Design review of a minibinder against a nitroreductase family protein

The target is a nitroreductase family protein from the Terrabacteria group, and the sequence used here may be a single domain of it.

Target sequence: MEFNELILKRRSVRNFIKKEIDDNIILEAINDSTNCPSWKNSQVSRFYLIKNEETINKINCALPSFNQESSKNTKLVITTFINNRSGFNKETGLAESELGNNFGLYDLGLSNAYFILALKNRGLDSLIMGIRNEELLRKICNIPTSETIVSVIAAGYSEIVPIRPKKKNASDITKIL

The starting design was a helical minibinder of 77 residues: MREFTWKEWQDPELGEVIFLLYNAHYNGSEESRREAERYLKSDDPETRRIAGLAAIAVAQLAEDLTEEVLRFAREVL

Here is the predicted structure of the unmutated complex.
């Protein structure tokens, strides 16, 4: 898909059809996402692709009820970043950025933007879900305390084209100095 | 701004009405619009209360829908 078309067609989708999803398509989109930049190529982004049915059912309990509905018929991917690496000096362990650990969040944002565009380019729609029970997700998936859990991304097939929300223009968010 | 508790986020009826409002406004679903209206106009006061909370939740969660959803709820109630 041409890039300009791709960035317009990718939308947050909240209705997915019941259709078999090949985990390899999701893994390929994760592989595409590794092309994103990161602080000193620290590559702090991590993905937890949920395959086991029992685990999927437990993770639903860590989502608000409306997102349990929105993410029916999907594969779920929890995204995290490794703490205290991006934005830090590898030898001293001290922060090199005043953003501190938040630079890992910045790197994860770039990674996940690549990921959801790659999903769309491969025929999958997605929803990033930011309201979730962090403590419960960490317990269910054995996510180490060395990582910060950020979002749960639903990936699946949709036949609905959502109404595009109004977007700001560059002139609304740019100051030329 | 209304702060929602984790128990409220787990409430199936609150979740259902939030989901219906998303469908009505993002997907243009007339069926979802009518169903959301039935919740807002329910004879059961608790159902109406939960539906009103769902409208507030959507208005806060989706800033691009805030005015539309609150107007929708106000006109139905």
């Amino acid at each position: 898909m041409e890039f300009n078309e791709l960035i317009l067609k990718r939308r947050s989708v909240r209705n997915f059809i019941k259709k078999e999803i090949d985990d390899n398509i999701i893994l390929e989109a994760i592989n595409d996402s590794t092309n994103c930049p990161s602080w000193k190529n620290s590559q702090v982004s991590r993905f937890y692709l949920i395959k086991n049915e029992e685990t999927i059912n437990k993770i639903n309990c860590a989502l608000p009820s409306f997102n349990q509905e929105s993410s029916k018929n999907t594969k779920l991917v929890i995204t995290t970043f490794i703490n205290n690496r991006s934005g830090f000096n590898k030898e001293t362990g001290l922060a090199e950025s005043e953003l501190g650990n938040n630079f890992g969040l910045y790197d994860l944002g770039l990674s996940n933007a690549y990921f959801i565009l790659a999903l769309k380019n491969r025929g999958l729609d997605s929803l990033i879900m930011g309201i979730r029970n962090e403590e419960l997700l960490r317990k269910i998936c054995n996510i180490p305390t060395s990582e910060t859990i950020v979002s749960v991304i639903a990936a699946g097939y949709s036949e609905i084209v959502p109404i595009r929300p109004k977007k700001k223009n560059a002139s609304d968010i740019t100051k030329i100095l | 701004m209304r702060e929602f508790t984790w128990k409220e986020w787990q409430d199936p009826e609150l979740g259902e009405v939030i989901f219906l409002l998303y469908n009505a406004h993002y997907n243009g679903s007339e069926e979802s619009r009518r169903e959301a209206e039935r919740y807002l106009k329910s004879d059961d006061p608790e159902t109406r209360r939960i539906a009103g909370l769902a409208a507030i939740a959507v208005a806060q969660l989706a800033e691009d829908l805030t005015e539309e959803v609150l107007r929708f709820a106000r006109e139905v109630l």

The site centred on the target's partly helical stretch from C61 to S70, which includes P64, S65, F66 and E69. Target loops supplied the rest: R14 and N15, I131 to N133, and I160, P162, I163 and P165. All structures were generated computationally, and the effects on binding were predicted from them, not measured.

In the starting model, the binder's first helix set W6, W9 and Q10 against the region around target P64. Its second helix presented I18, F19, Y22, N23, Y26 and N27, running from target F66 past R14 and N15 to I163. From later helices, binder L61 reached target F66 and binder D64 reached target P165. Each mutant was made from and compared with the current lead, initially this design. All changes are to the binder.

With Y22F/N23L, the modelled interaction became much weaker, and no reliable bound arrangement emerged. Binder Y22 had rested against target R14 and F66, while binder N23 had hydrogen bonded to target N15. Phenylalanine keeps the aromatic ring, but a leucine side chain cannot hydrogen bond, so the loss of the amide was the likelier cause.

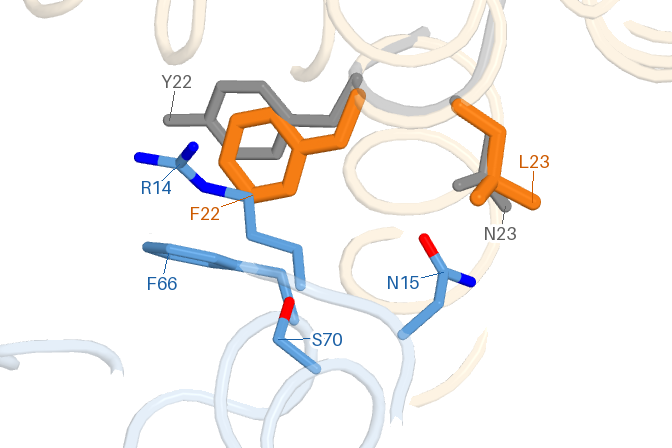
Y22F/N23L on the earlier pose near target R14, N15, F66 and S70, with old side chains in gray, new ones in orange and target residues in blue. The close-ups each come from a single predicted structure, whose polar contacts are dashed; the text counts only contacts that most of the models share.

G15E/N27M weakened the modelled interaction sharply and left the binder's placement uncertain. Binder G15 had only grazed target S65 and F66, where a glutamate may have lacked room. Binder N27 had hydrogen bonded to target N15 and lain against target I160, and methionine could offer only the nonpolar part of that pairing.

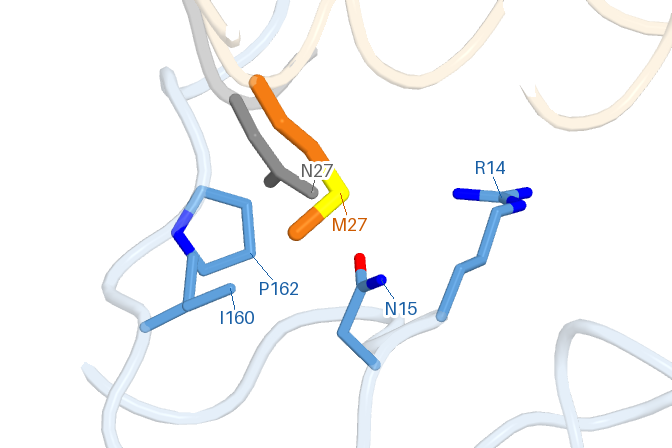
N27M on the earlier pose, with target R14, N15, I160 and P162.

The mutant W9V/Y26L gave a far weaker modelled interaction, with no dependable complex. Binder W9 had spanned target P64, F66 and I131, a nonpolar patch that valine is probably too short to cover. Binder Y26 had lain against target R14, and leucine lacks the flat ring that suits an arginine neighbour. Either loss could have mattered.

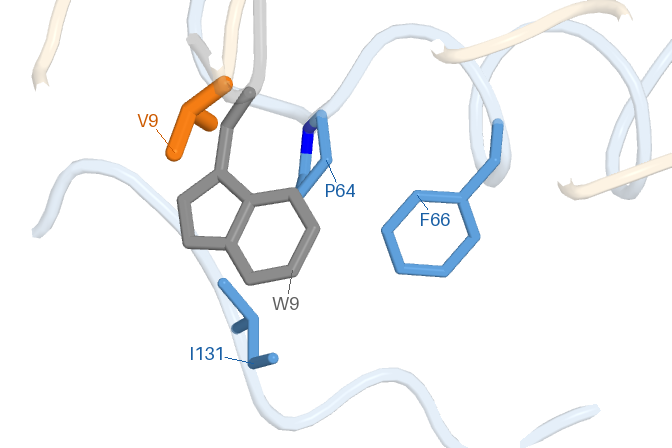
W9V on the earlier pose, beside target P64, F66 and I131.

For D11L/Y22V/N27Y, the modelled interaction was much weaker, and the pose could not be trusted. Binder D11, in a loop, had barely reached target S65. The other changes looked more disruptive: valine removed the ring lying on target R14 and F66, and tyrosine put a bulky ring where a small amide had bonded to target N15.

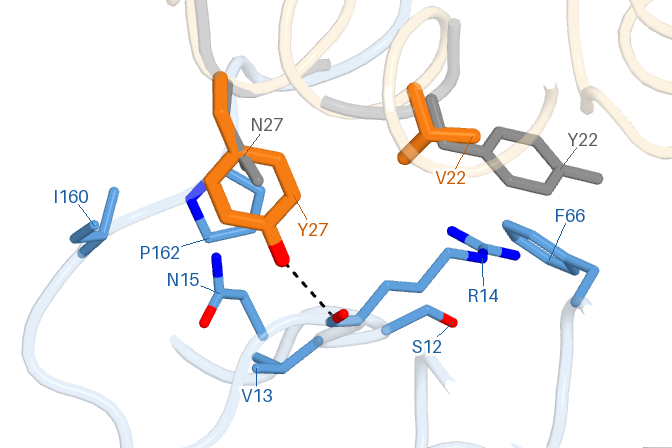
N27Y and Y22V with target S12, V13, R14, N15, F66, I160 and P162.

D11E/Y26H greatly weakened the modelled interaction. No settled pose was available to explain it. Glutamate kept the charge at binder position 11, which made the smaller, more polar ring facing target R14 the more natural suspect, although the changes were not separated.

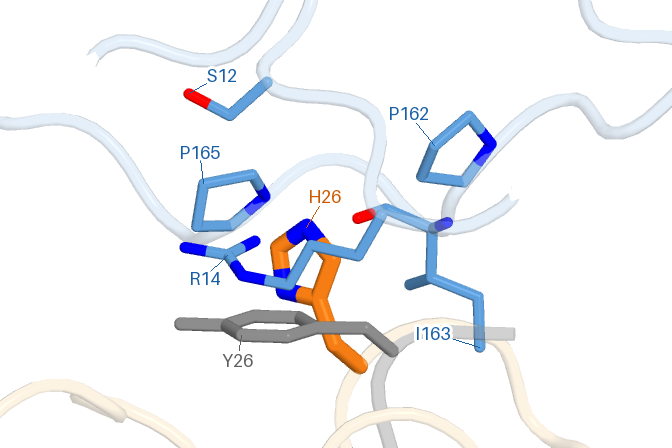
Y26H on the earlier pose, among target S12, R14, P162, I163 and P165.

A far weaker modelled interaction followed W9M/Y22S/N27L, and the binder could not be placed reliably. This mutant removed aromatic rings that had met target F66, along with the amide that had bonded to target N15. Methionine is hydrophobic, but its flexible chain may be a poor substitute for the broad face of tryptophan.

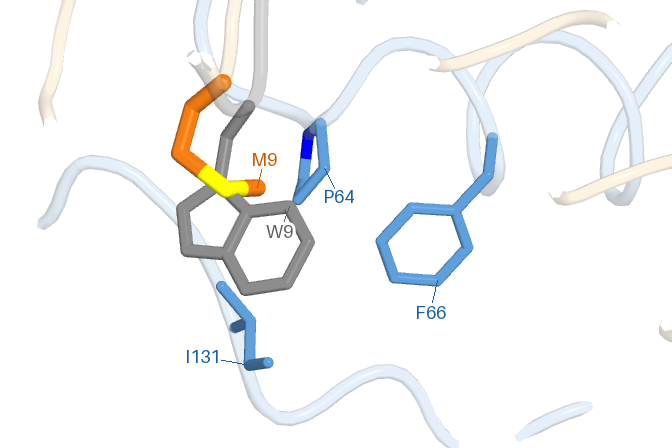
W9M on the earlier pose, with target P64, F66 and I131.

W6F/W9Y made the modelled interaction much weaker, leaving no credible pose. Binder W6 had contacted target A62, L63, P64, R132 and N133, next to the patch covered by binder W9. Both replacements were aromatic, which suggested that the size or shape of tryptophan mattered at one or both positions.

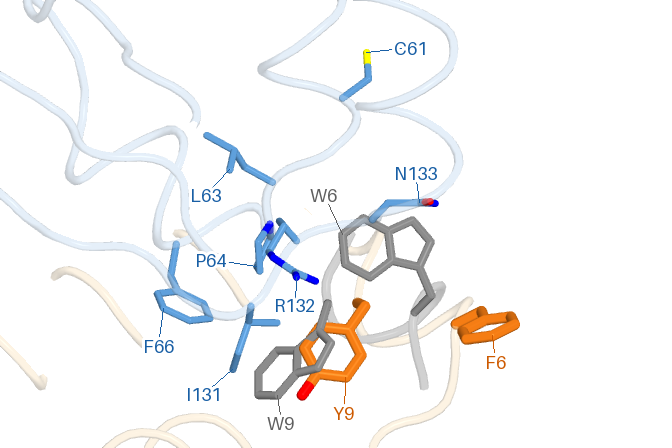
W6F/W9Y on the earlier pose, with target C61, L63, P64, F66, I131, R132 and N133.

Under F19Y/N27D/A55V, the modelled interaction weakened severely and the docking became uncertain. Binder F19 had leaned on target E69 and S70, where an added hydroxyl may not have fitted. Aspartate at binder position 27 gave up the amide's hydrogen bond donor and brought a charge near the nonpolar target I160. Binder A55 had made no consistent contact with the target.

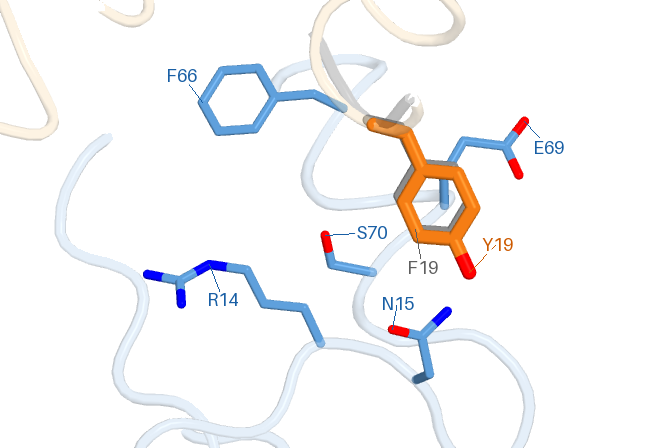
F19Y on the earlier pose, near target R14, N15, F66, E69 and S70.

W6D/Q10I left the modelled interaction far weaker, without a well-defined complex. A small charged residue replaced the tryptophan that had bridged the target segments around P64 and R132. Isoleucine also could not reproduce the hydrogen bond from binder Q10 to the backbone of target L63, so the first helix probably lost both packing and polar contact.

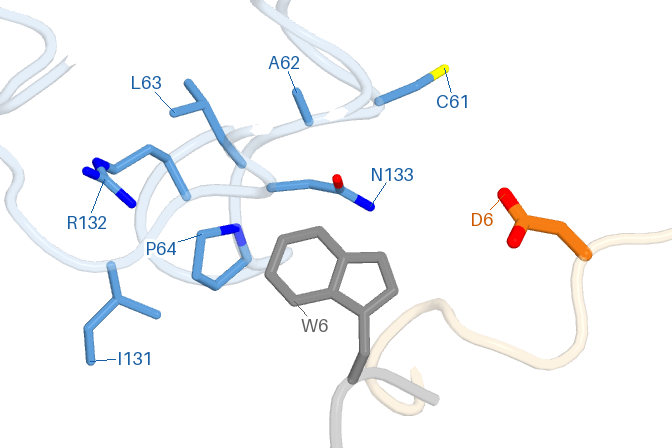
W6D on the earlier pose, with target C61, A62, L63, P64, I131, R132 and N133.

With W6Y/Q10F, the modelled interaction got weaker. Binder Y6 lay against target R132 and hydrogen bonded to the backbone of R132 and N133, while binder F10 took over the surface that W6 had covered. However, the bond to target L63 was gone, and binder W9 lost its packing on target P64 and its backbone bond with target S65. Refilling this surface apparently came at the expense of the neighbouring contacts.

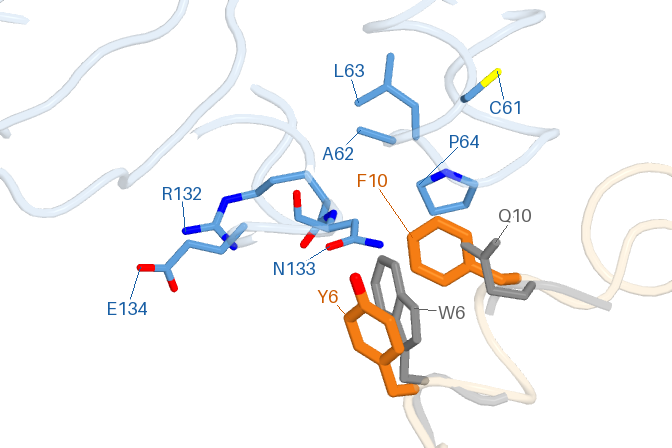
W6Y/Q10F with the old binder laid onto the new pose, showing target C61, A62, L63, P64, R132, N133 and E134.

The pair W6F/Q10H produced a much weaker modelled interaction and no trustworthy pose. Phenylalanine has neither the breadth of tryptophan nor the hydroxyl of tyrosine, and histidine may not have reached the backbone of target L63 as glutamine had.

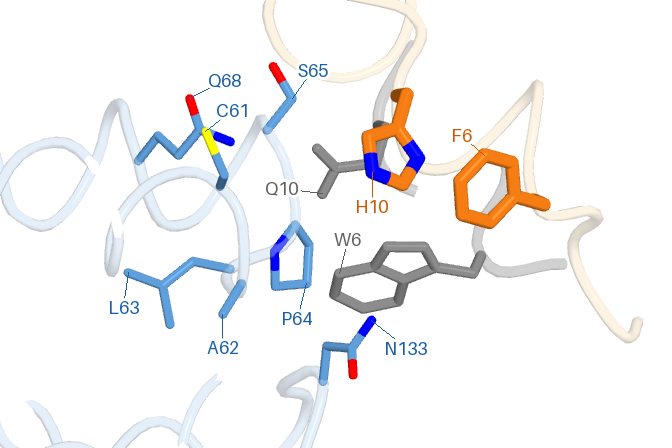
W6F/Q10H on the earlier pose, beside target C61, A62, L63, P64, S65, Q68 and N133.

With F19H/Y22F, the modelled interaction got stronger, and this mutant became the current lead. Binder H19 kept the packing on target E69 and S70 and added a hydrogen bond to the backbone of target R14, so a polar ring plausibly suited this polar spot. Binder F22 still met target R14 and F66. Elsewhere, binder W9 and D11 gained backbone hydrogen bonds to target S65, and binder E16 no longer sat near the like charge of target E69. Neither change could be credited alone, but the tolerance of F22 here pointed further toward N23L as the problem in Y22F/N23L.

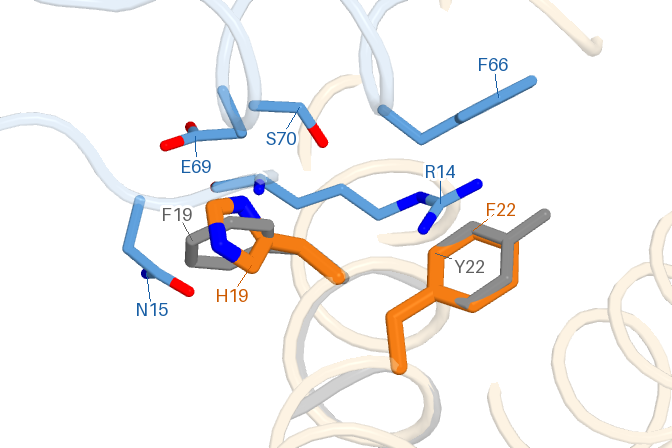
F19H/Y22F with target R14, N15, F66, E69 and S70.

Y26N/L61I weakened the modelled interaction and was not kept. Binder N26 retained the backbone-to-backbone bond with target I163, which needs no particular side chain, but lost the packing on target R14. Binder I61 touched target I131 as well as F66, and binder D64 regained contact with target P165. Those additions seemingly did not make up for the missing ring.

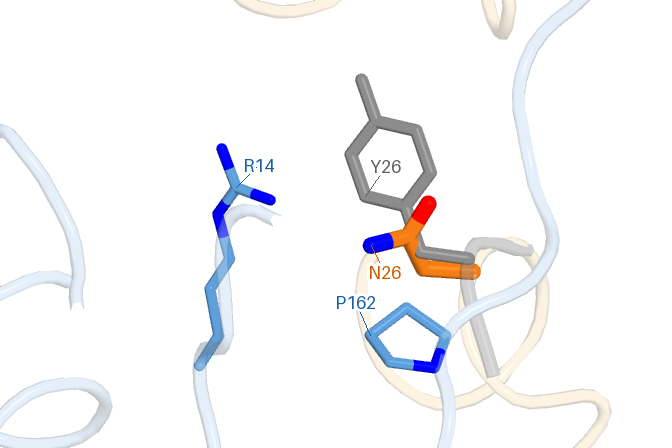
Y26N with target R14 and P162.

The modelled interaction became far weaker with I18E/N27I/L61M, for which no reliable pose was found. Binder I18 and L61 had both lain against target F66, and burying a glutamate beside that ring would be expected to be costly. Isoleucine at binder position 27 also removed a hydrogen bonding partner of target N15. The effect of the methionine could not be separated from these.

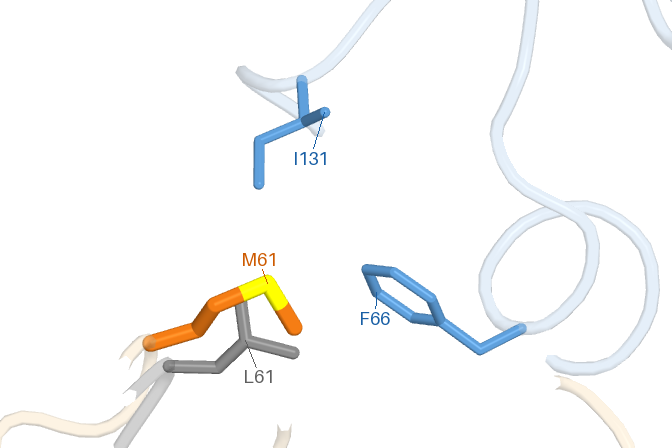
L61M on the earlier pose, next to target F66 and I131.

D11N/G28R strengthened the modelled interaction, and both changes passed into the current lead. Binder G28 had only brushed target I163, whereas R28 packed against it, as the long hydrocarbon stem of arginine allows. Binder D64 also picked up contact with target P165. Binder N11 made only light contact with target S65, and the recently gained bonds from binder positions 9 and 11 to that serine were lost. The added packing was the more visible explanation, though neither change was tried alone.

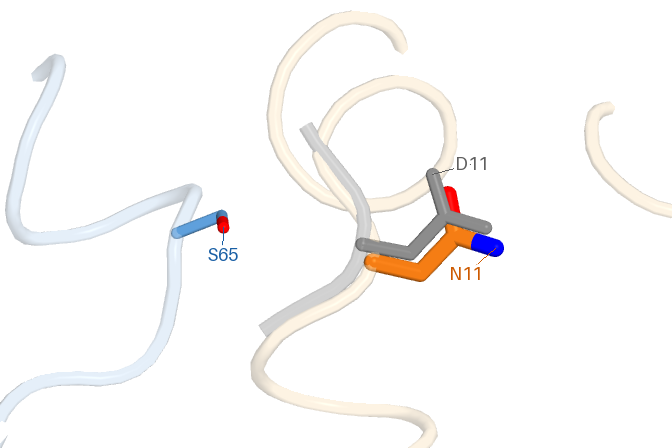
D11N beside target S65.

A36V/A55V/L70Y gave a stronger modelled interaction and became the current lead. These positions lie in the binder's third, fourth and fifth helices, and none touched the target consistently before or after, so the contacts did not explain the gain. Larger side chains may have improved the binder's own packing. The presence of A55V here made it a less likely cause of the loss with F19Y/N27D/A55V.

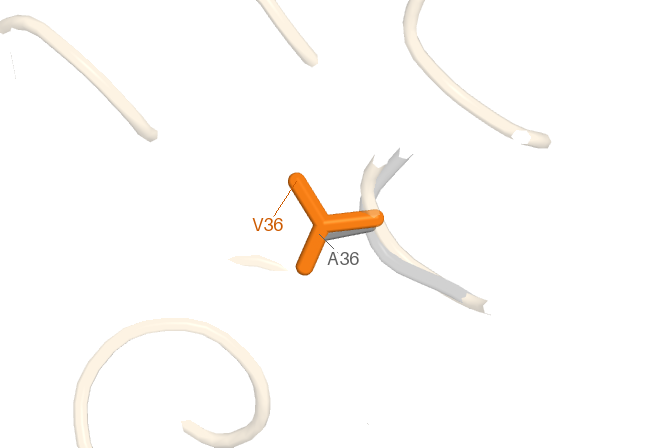
A36V, with no target residue close enough to be drawn.

G15V/Y26N/L61Q made the modelled interaction much weaker and left the complex poorly defined. Valine added bulk where binder G15 had skimmed target S65, F66 and E69. Asparagine removed the ring facing target R14, and glutamine put a polar group against target F66. Any of these could have contributed.

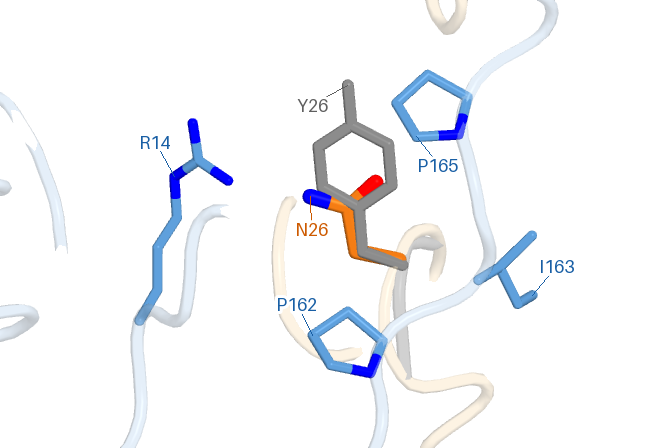
Y26N on the earlier pose, with target R14, P162, I163 and P165.

The best design overall carried D11N/F19H/Y22F/G28R/A36V/A55V/L70Y. Its modelled interaction was far stronger than that of the starting design, and its interface was predicted with confidence.

Final sequence: MREFTWKEWQNPELGEVIHLLFNAHYNRSEESRREVERYLKSDDPETRRIAGLAVIAVAQLAEDLTEEVYRFAREVL

Most of the starting contacts persisted in this model. Binder H19 now hydrogen bonded to target N15 and S70 instead of the R14 backbone, so its exact partner was less certain than its polar role. Binder F22 packed on target R14 alone.

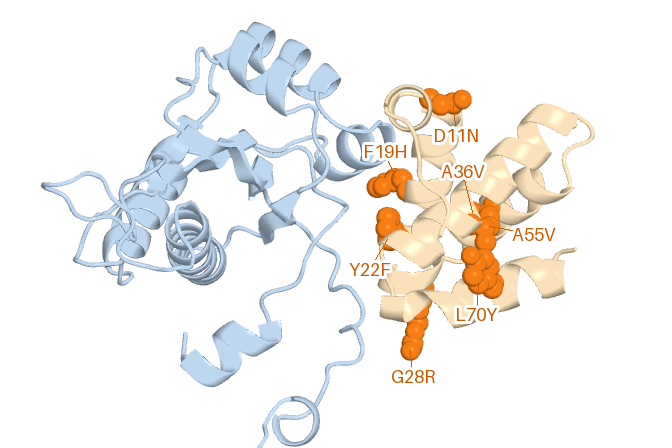
The whole final complex, with the target in pale blue, the binder in pale orange and the side chains that differ from the start as orange spheres.

For this target, the predictions favor tryptophan at binder positions 6 and 9, covering the surface around target P64, F66 and I131 to N133, with binder Q10 bonding to the backbone of target L63. They favor nonpolar side chains at binder positions 18 and 61 against target F66, and phenylalanine or tyrosine at 22 and tyrosine at 26 against target R14. Around target N15 and S70, they favor hydrogen bonding side chains, as in binder H19, N23 and N27. Arginine at binder position 28 can extend the packing to target I163, and changes away from the interface are also worth exploring. The predictions argue against shrinking the rings at binder positions 6, 9 and 26, replacing the amides that face target N15, enlarging binder G15, or putting polar groups against target F66. Since every mutant combined changes, each of these preferences remains an inference.